# Substitutions in a minibinder against a Catellatospora response regulator

The target was a response regulator from Catellatospora.

Target sequence: MPDRSPLRILLVEDDAGDALLVADALDTFGLAESIFHVEDGDQALTFLQDASSPRPDLVLLDLNLPRVSGHTVLSAVKNDQRLSTIPVVVFSTSSNPDDVQASYGSHANAYVVKPQDIDGYDEVIGAIYRFFDEIALRSPAPAA

Starting binder sequence: RLDIEIYFFAPKGLTPEEQADQAELYADAFEELVRRSTTFSPALREGLLEAAEQSRAFVAELRQ

This is the structural model for those sequences.
């Protein structure tokens, strides 16, 4: 097990069941205190723009959000110089290539199709975490 | 049923050459994760390898 700090993850998901599945999948990595959950786009933007909030290392974003869409959140993050370097992974039920392309055009860093069962959820979320923790973000944790 | 679909995209602001280099690095990384793990299901292995193949196809497209 690496001795670096766990990644801080902002989960933007309005469905309490899906949010629980994501949190449970990440629990195997000891991340319970590193996951921050918001339920809509306004909360996500408030969290990201609040200097007193922890800066996430990764955003998991459902596009289907009430009131403020996930597309609006994605665009706001990627057009803000302070936030644009935070990877945003879209996590969606759709496997439609047009939806994948739209997320690419909005500068998402990854698009992941939600699996239909709990075992798939655990595996996909675990693989995403390991990819970013071990390879894509390979920066050492801040000297703390 | 346990089809796992993952797509990775280059960060905003990279040149096409930089995008190709990063996509190739990610493809290598997906294959390495599959090689290291003894616990990945067949569905996850296939999903990661498909992501690697798509990343390499993207590299080939950019480098034409």
């Amino acid at each position: 097990m690496p001795d670096r700090s766990p990644l801080r993850i902002l989960l933007v998901e309005d469905d309490a069941g899906d949010a629980l599945l994501v949190a449970d999948a990440l629990d195997t990595f000891g991340l319970a205190e590193s996951i921050f959950h918001v339920e809509d786009g306004d909360q996500a933007l408030t969290f990201l723009q609040d200097a007193s909030s922890p800066r996430p290392d990764l955003v998991l974003l459902d596009l289907n959000l009430p009131r403020v869409s996930g597309h609006t959140v994605l665009s706001a993050v990627k057009n803000d110089q302070r936030l644009s370097t935070i990877p945003v992974v879209v996590f969606s039920t759709s496997s439609n290539p047009d939806d994948v392309q739209a997320s690419y055009g909005s500068h998402a860093n990854a698009y992941v199709v939600k699996p239909q069962d709990i075992d798939g959820y655990d595996e996909v979320i675990g693989a995403i975490y390991r990819f970013f923790d071990e390879i894509a973000l390979r920066s050492p944790a801040p000297a703390a | 049923r346990l089809d796992i679909e993952i797509y990775f995209f280059a960060p905003k602001g990279l040149t096409p050459e930089e995008q190709a280099d990063q996509a190739e690095l990610y493809a290598d990384a997906f294959e390495e994760l599959v090689r290291r793990s003894t616990t990945f299901s067949p569905a996850l292995r296939e999903g990661l390898l498909e992501a690697a193949e798509q990343s390499r196809a993207f590299v080939a497209e950019l480098r034409q």

All structures and effects on binding described here were computed, not measured.

## 1. S37T

S37T added a methyl group to a binder loop residue. The starting binder had no reliable modelled placement on the target, so S37 had no assignable partners. Predicted binding was essentially unchanged. The placement remained uncertain, and the starting binder stayed the parent sequence.

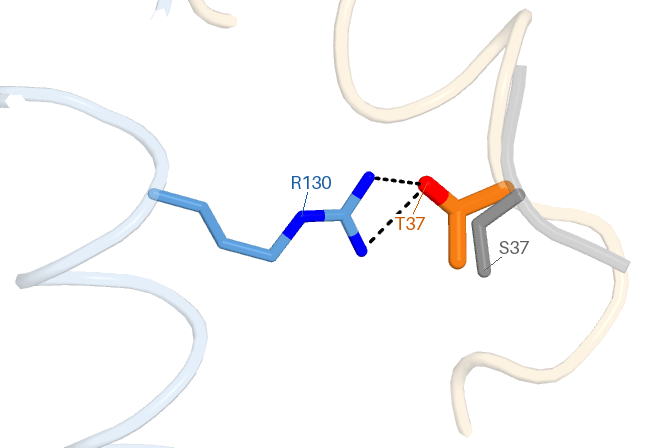
S37T near target R130, with the old side chain gray, the new one orange and target residues blue. Dashes in these pictures mark polar contacts in a single prediction; the text counts only contacts that most of the models share.

## 2. L33V

L33V shortened a side chain in the binder's first helix, whose contacts were still undefined. This substitution was predicted to boost binding greatly. A well-defined complex emerged, with V33 against R130 and F131 of a target helix. The smaller side chain may have let the two helices settle together. This design became the parent sequence.

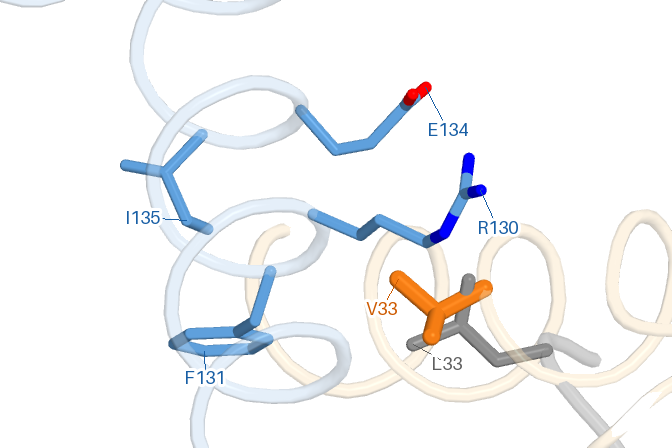
L33V with target R130, F131, E134 and I135.

## 3. D28Y and F40H

In the binder, helix residue D28 formed a salt bridge with target R138, and loop residue F40 rested against target A127. Together, D28Y and F40H were predicted to diminish binding sharply. The complex became uncertain, perhaps because a charge pair was lost, a hydrophobic contact became more polar, or both. Neither was kept.

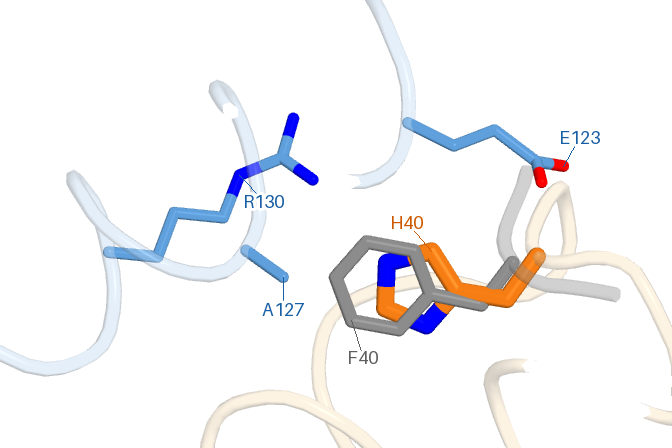
F40H with target E123, A127 and R130.

## 4. A10I, K12L and S37T

These substitutions all fell in binder loops. K12 touched target H107, while A10 and S37 had no consistent partners. The combination was predicted to boost binding.

The I10 backbone hydrogen-bonded to target Y104, L12 lay against Y104, G105 and H107, and T37 reached R130. Binder F40 gained target G126, although V33 lost F131. Added nonpolar surface around Y104 plausibly helped, but no single substitution could be credited. All three entered the parent sequence.

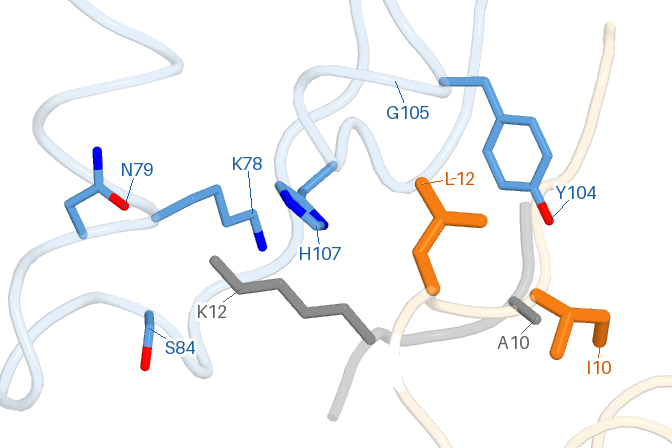
K12L and A10I near target Y104, G105 and H107.

## 5. Y26N and A51E

Y26, in the binder's first helix, contacted target F131 and I135, whereas A51, in its second, made no lasting contact. With Y26N and A51E came a predicted boost in binding. N26 retained only F131, and E51 also stayed clear of the target, so the contacts did not explain the gain. Both were carried into the parent sequence.

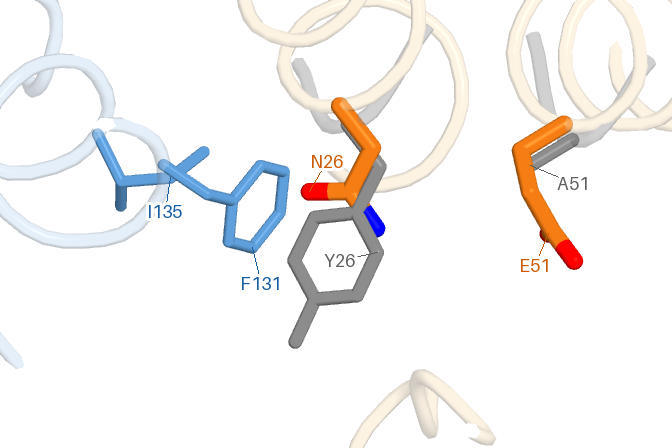
Y26N and A51E, shown with target F131 and I135.

## 6. E5K, I6L and L25V

In the binder's strand, E5 touched target V113 and paired with its backbone, while I6 met V112 and V124. Binder helix residue L25 lay against target I135 and R138. The three substitutions were predicted to diminish binding substantially.

K5 preserved the contacts with V113, but L6 lost V124 and V25 had no stable partner. Poorer hydrophobic packing was a likely cause, and the design was discarded.

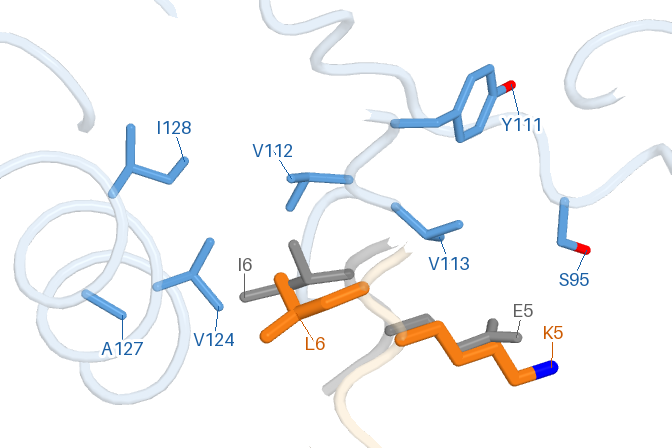
I6L and E5K near target V112, V113 and V124.

## 7. F9I, Q22F and E32G

Binder F9, just past the strand, contacted target V100, Y104 and A108 through Y111, and its backbone bonded to N109. In the first helix, Q22 grazed target I135, and E32 sat against the like-charged E134. A large drop in binding was predicted for this design, which lacked a dependable placement. Removing the well-surrounded ring or putting flexible glycine in a helix could have been responsible. The parent sequence stood.

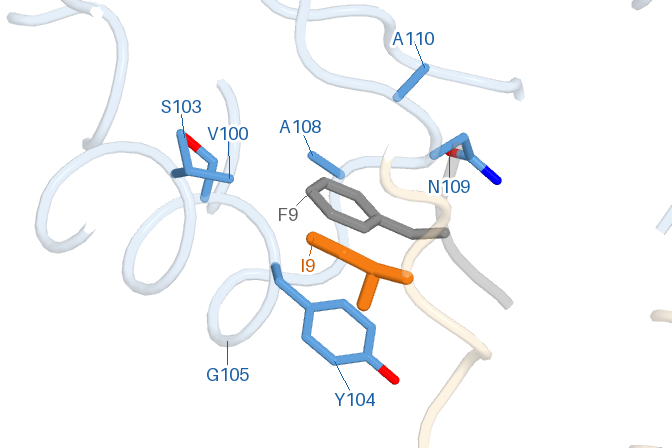
F9I overlaid on the parent complex, near target V100, Y104 and A108 to A110.

## 8. F8A, I10T and E32H

Binder strand residue F8 nestled against target I128 and F131, the I10 backbone bonded to Y104, and E32 adjoined E134. Replacing all three was predicted to diminish binding severely, leaving no credible complex. Alanine probably left a hydrophobic gap where the ring had been, though its effect was not isolated. None was retained.

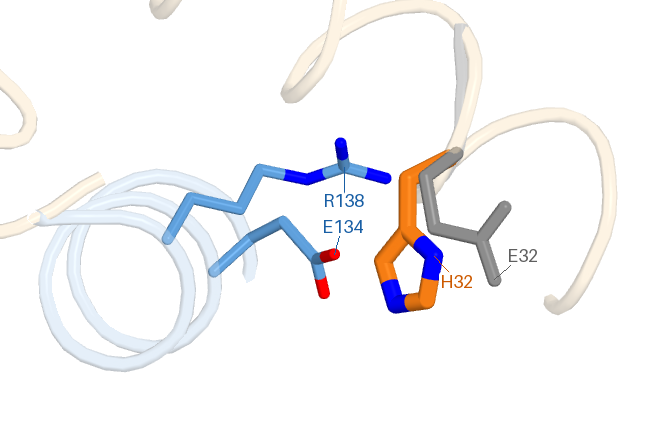
E32H overlaid on the parent complex, with target E134 and R138.

## 9. L12I and L25A

Binder L12 covered target Y104, G105 and H107, and L25 covered I135 and R138. Predicted binding was greatly diminished by L12I with L25A. I12 lost G105, the neighboring I10 lost its hydrogen bond to Y104, and A25 only brushed its partners. Earlier branching at 12 and shorter reach at 25 may both have loosened the fit. The leucines stayed.

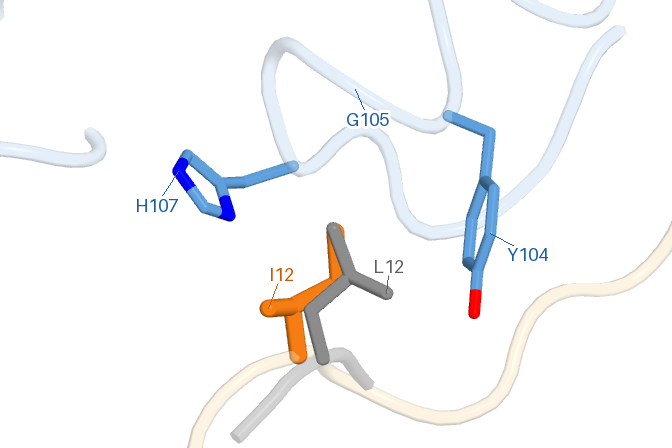
L12I with target Y104, G105 and H107.

## 10. L12W, L25F and T37S

This design put aromatic rings in place of the same leucines and trimmed binder T37, which in the parent sequence hydrogen-bonded to target R130. It was predicted to diminish binding markedly and was set aside.

W12 and F25 kept the leucines' partners, and W12 added a hydrogen bond to the target Y104 backbone. However, the bond from I10 to Y104 disappeared, and S37 scarcely reached R130. The extra bulk apparently did not offset these losses.

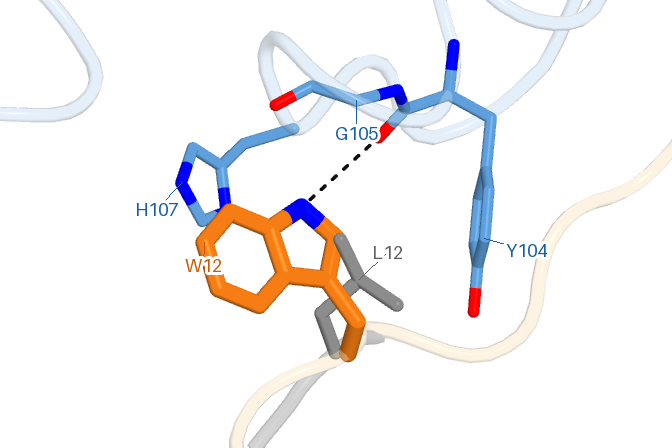
L12W with target Y104, G105 and H107.

## 11. Y7L and F9A

Binder strand residue Y7 leaned on target V100 and Y111 and paired with the Y111 backbone. Nearby, F9 occupied the patch around target Y104. Exchanging both rings for smaller side chains was predicted to diminish binding strongly. No reliable complex remained, suggesting that the strand needed side-chain packing as well as backbone bonds. The parent sequence was kept.

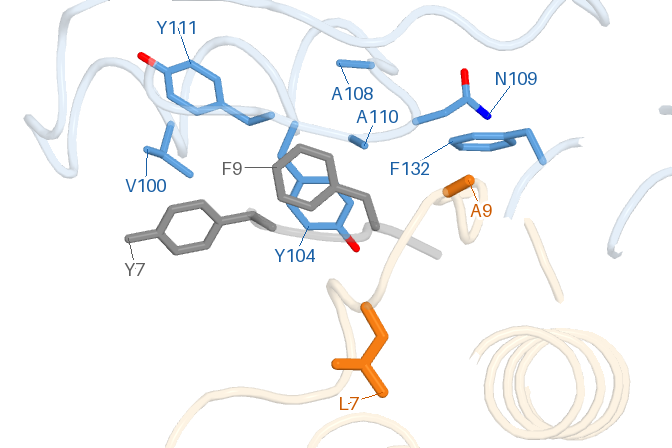
F9A and Y7L overlaid on the parent complex, near target V100, Y104 and Y111.

## 12. L12P and L44A

Binder L12 contacted target Y104, G105 and H107, while L44, in the second helix, met E123 and A127. The prediction for L12P with L44A was a steep loss of binding, with the binder's position unresolved. Proline may have distorted the loop, and alanine offered less surface for packing. Both were rejected.

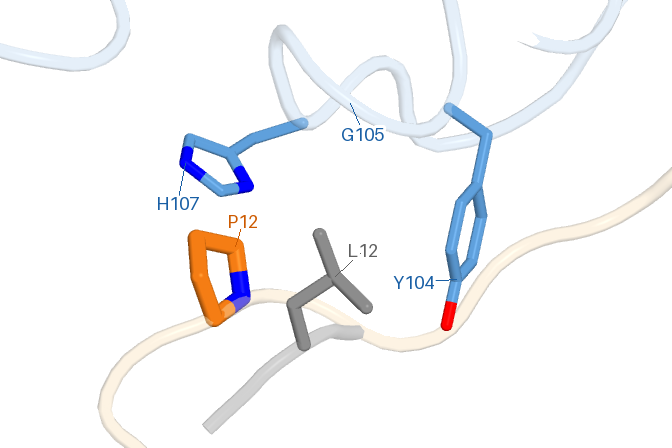
L12P with target Y104, G105 and H107.

## 13. L25F and A29P

These sites lay a turn apart in the binder's first helix, L25 facing target I135 and R138, and A29 facing F131, E134 and I135. The pair was predicted to diminish binding heavily and was dropped. The model gave no trustworthy placement. Because F25 had appeared in a defined complex in design 10, helix disruption by proline was the likelier cause of that uncertainty.

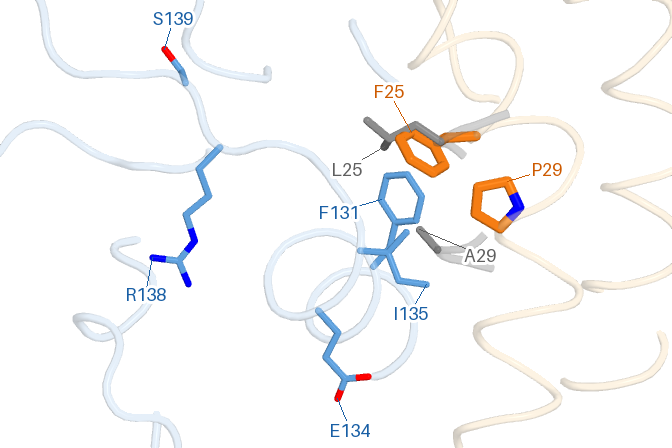
A29P and L25F with target F131, E134, I135 and R138.

## 14. L2I, E5D and N26R

Binder L2, near the N terminus, had no regular partner, E5 paired with target V113, and N26 touched F131. Binding was predicted to fall far below that of the parent sequence, which was retained. No clear complex formed in the model. Aspartate's poor strand propensity or arginine's charge beside F131 might have contributed.

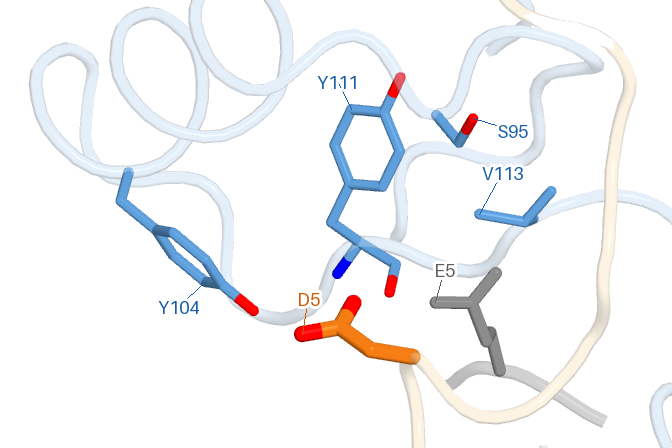
E5D with target S95, Y104, Y111 and V113.

## 15. Y7L, V33F and R36Q

Binder Y7 contacted target V100 and Y111. In the first helix, V33 touched target R130, and R36 formed a salt bridge with E134. These substitutions were predicted to diminish binding drastically, and none was adopted. The placement was again uncertain. Crowding at 33 would fit the earlier benefit of shortening leucine, but a ring and a charge pair were also removed.

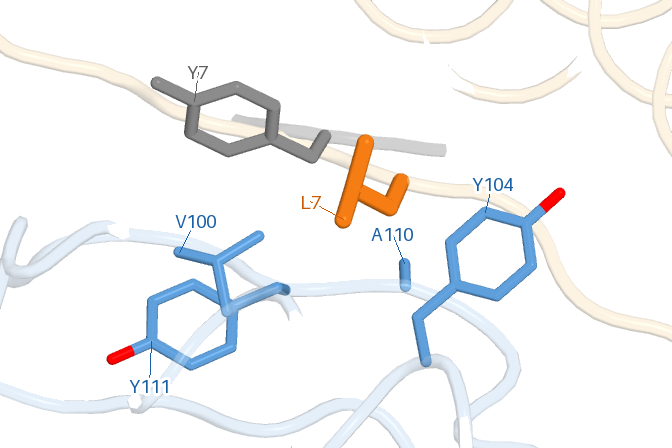
Y7L with target V100, Y104, A110 and Y111.

## 16. E32R

E32R reversed the charge of the binder helix residue beside target E134, a seemingly repulsive neighbor. It was predicted to diminish binding. R32 formed a salt bridge with E134 but also pressed against the positive target R138, and that repulsion may have outweighed the new attraction. E32 was kept.

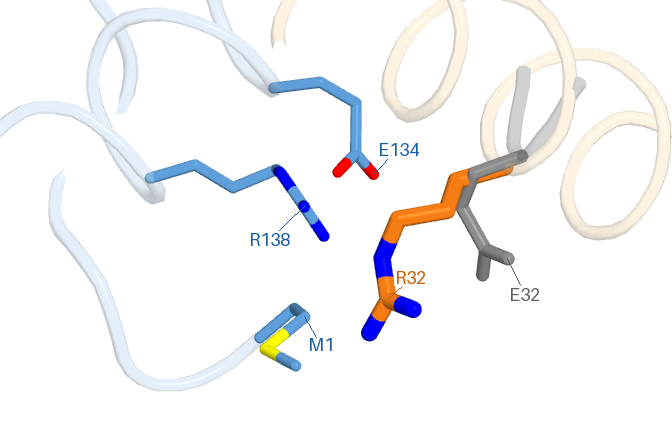
E32R with target E134 and R138.

## What the predictions favored

Design 5 was the best overall, carrying A10I, K12L, Y26N, L33V, S37T and A51E. It had a confidently modelled interface and far better predicted binding than the starting binder.

Final binder sequence: RLDIEIYFFIPLGLTPEEQADQAELNADAFEEVVRRTTTFSPALREGLLEEAEQSRAFVAELRQ

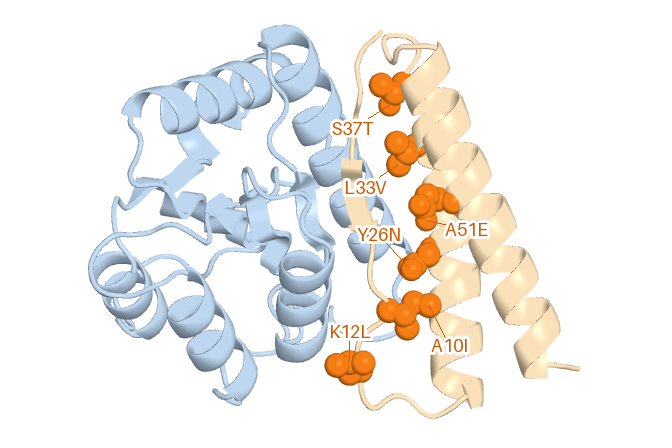
The final complex, with the target pale blue, the binder pale orange and substituted side chains as orange spheres.

The predictions favored a binder whose E5, Y7 and F9 backbones paired with target V113, Y111 and N109. Binder I4 and I6 supplied aliphatic contacts around target V124, and aromatic rings at 7, 8 and 9 covered target V100, Y104, Y111, I128 and F131. Leucine at binder position 12 suited the patch from target Y104 to H107 and coexisted with the I10 backbone bond.

Along the target helix, the favored binder had leucine at 25, compact side chains at 29 and 33, and F30 against target F131. Binder F40 and L44 covered target A127. Polar contacts joined binder R36 to target E134, T37 to R130 and S41 to E123.

The predictions argued against shrinking the aromatic residues, replacing the interface leucines at 12, 25 and 44, introducing proline at the interface, and placing arginine at 32 beside target R138. Only the last was tested alone, so the others remained inferences from combined substitutions.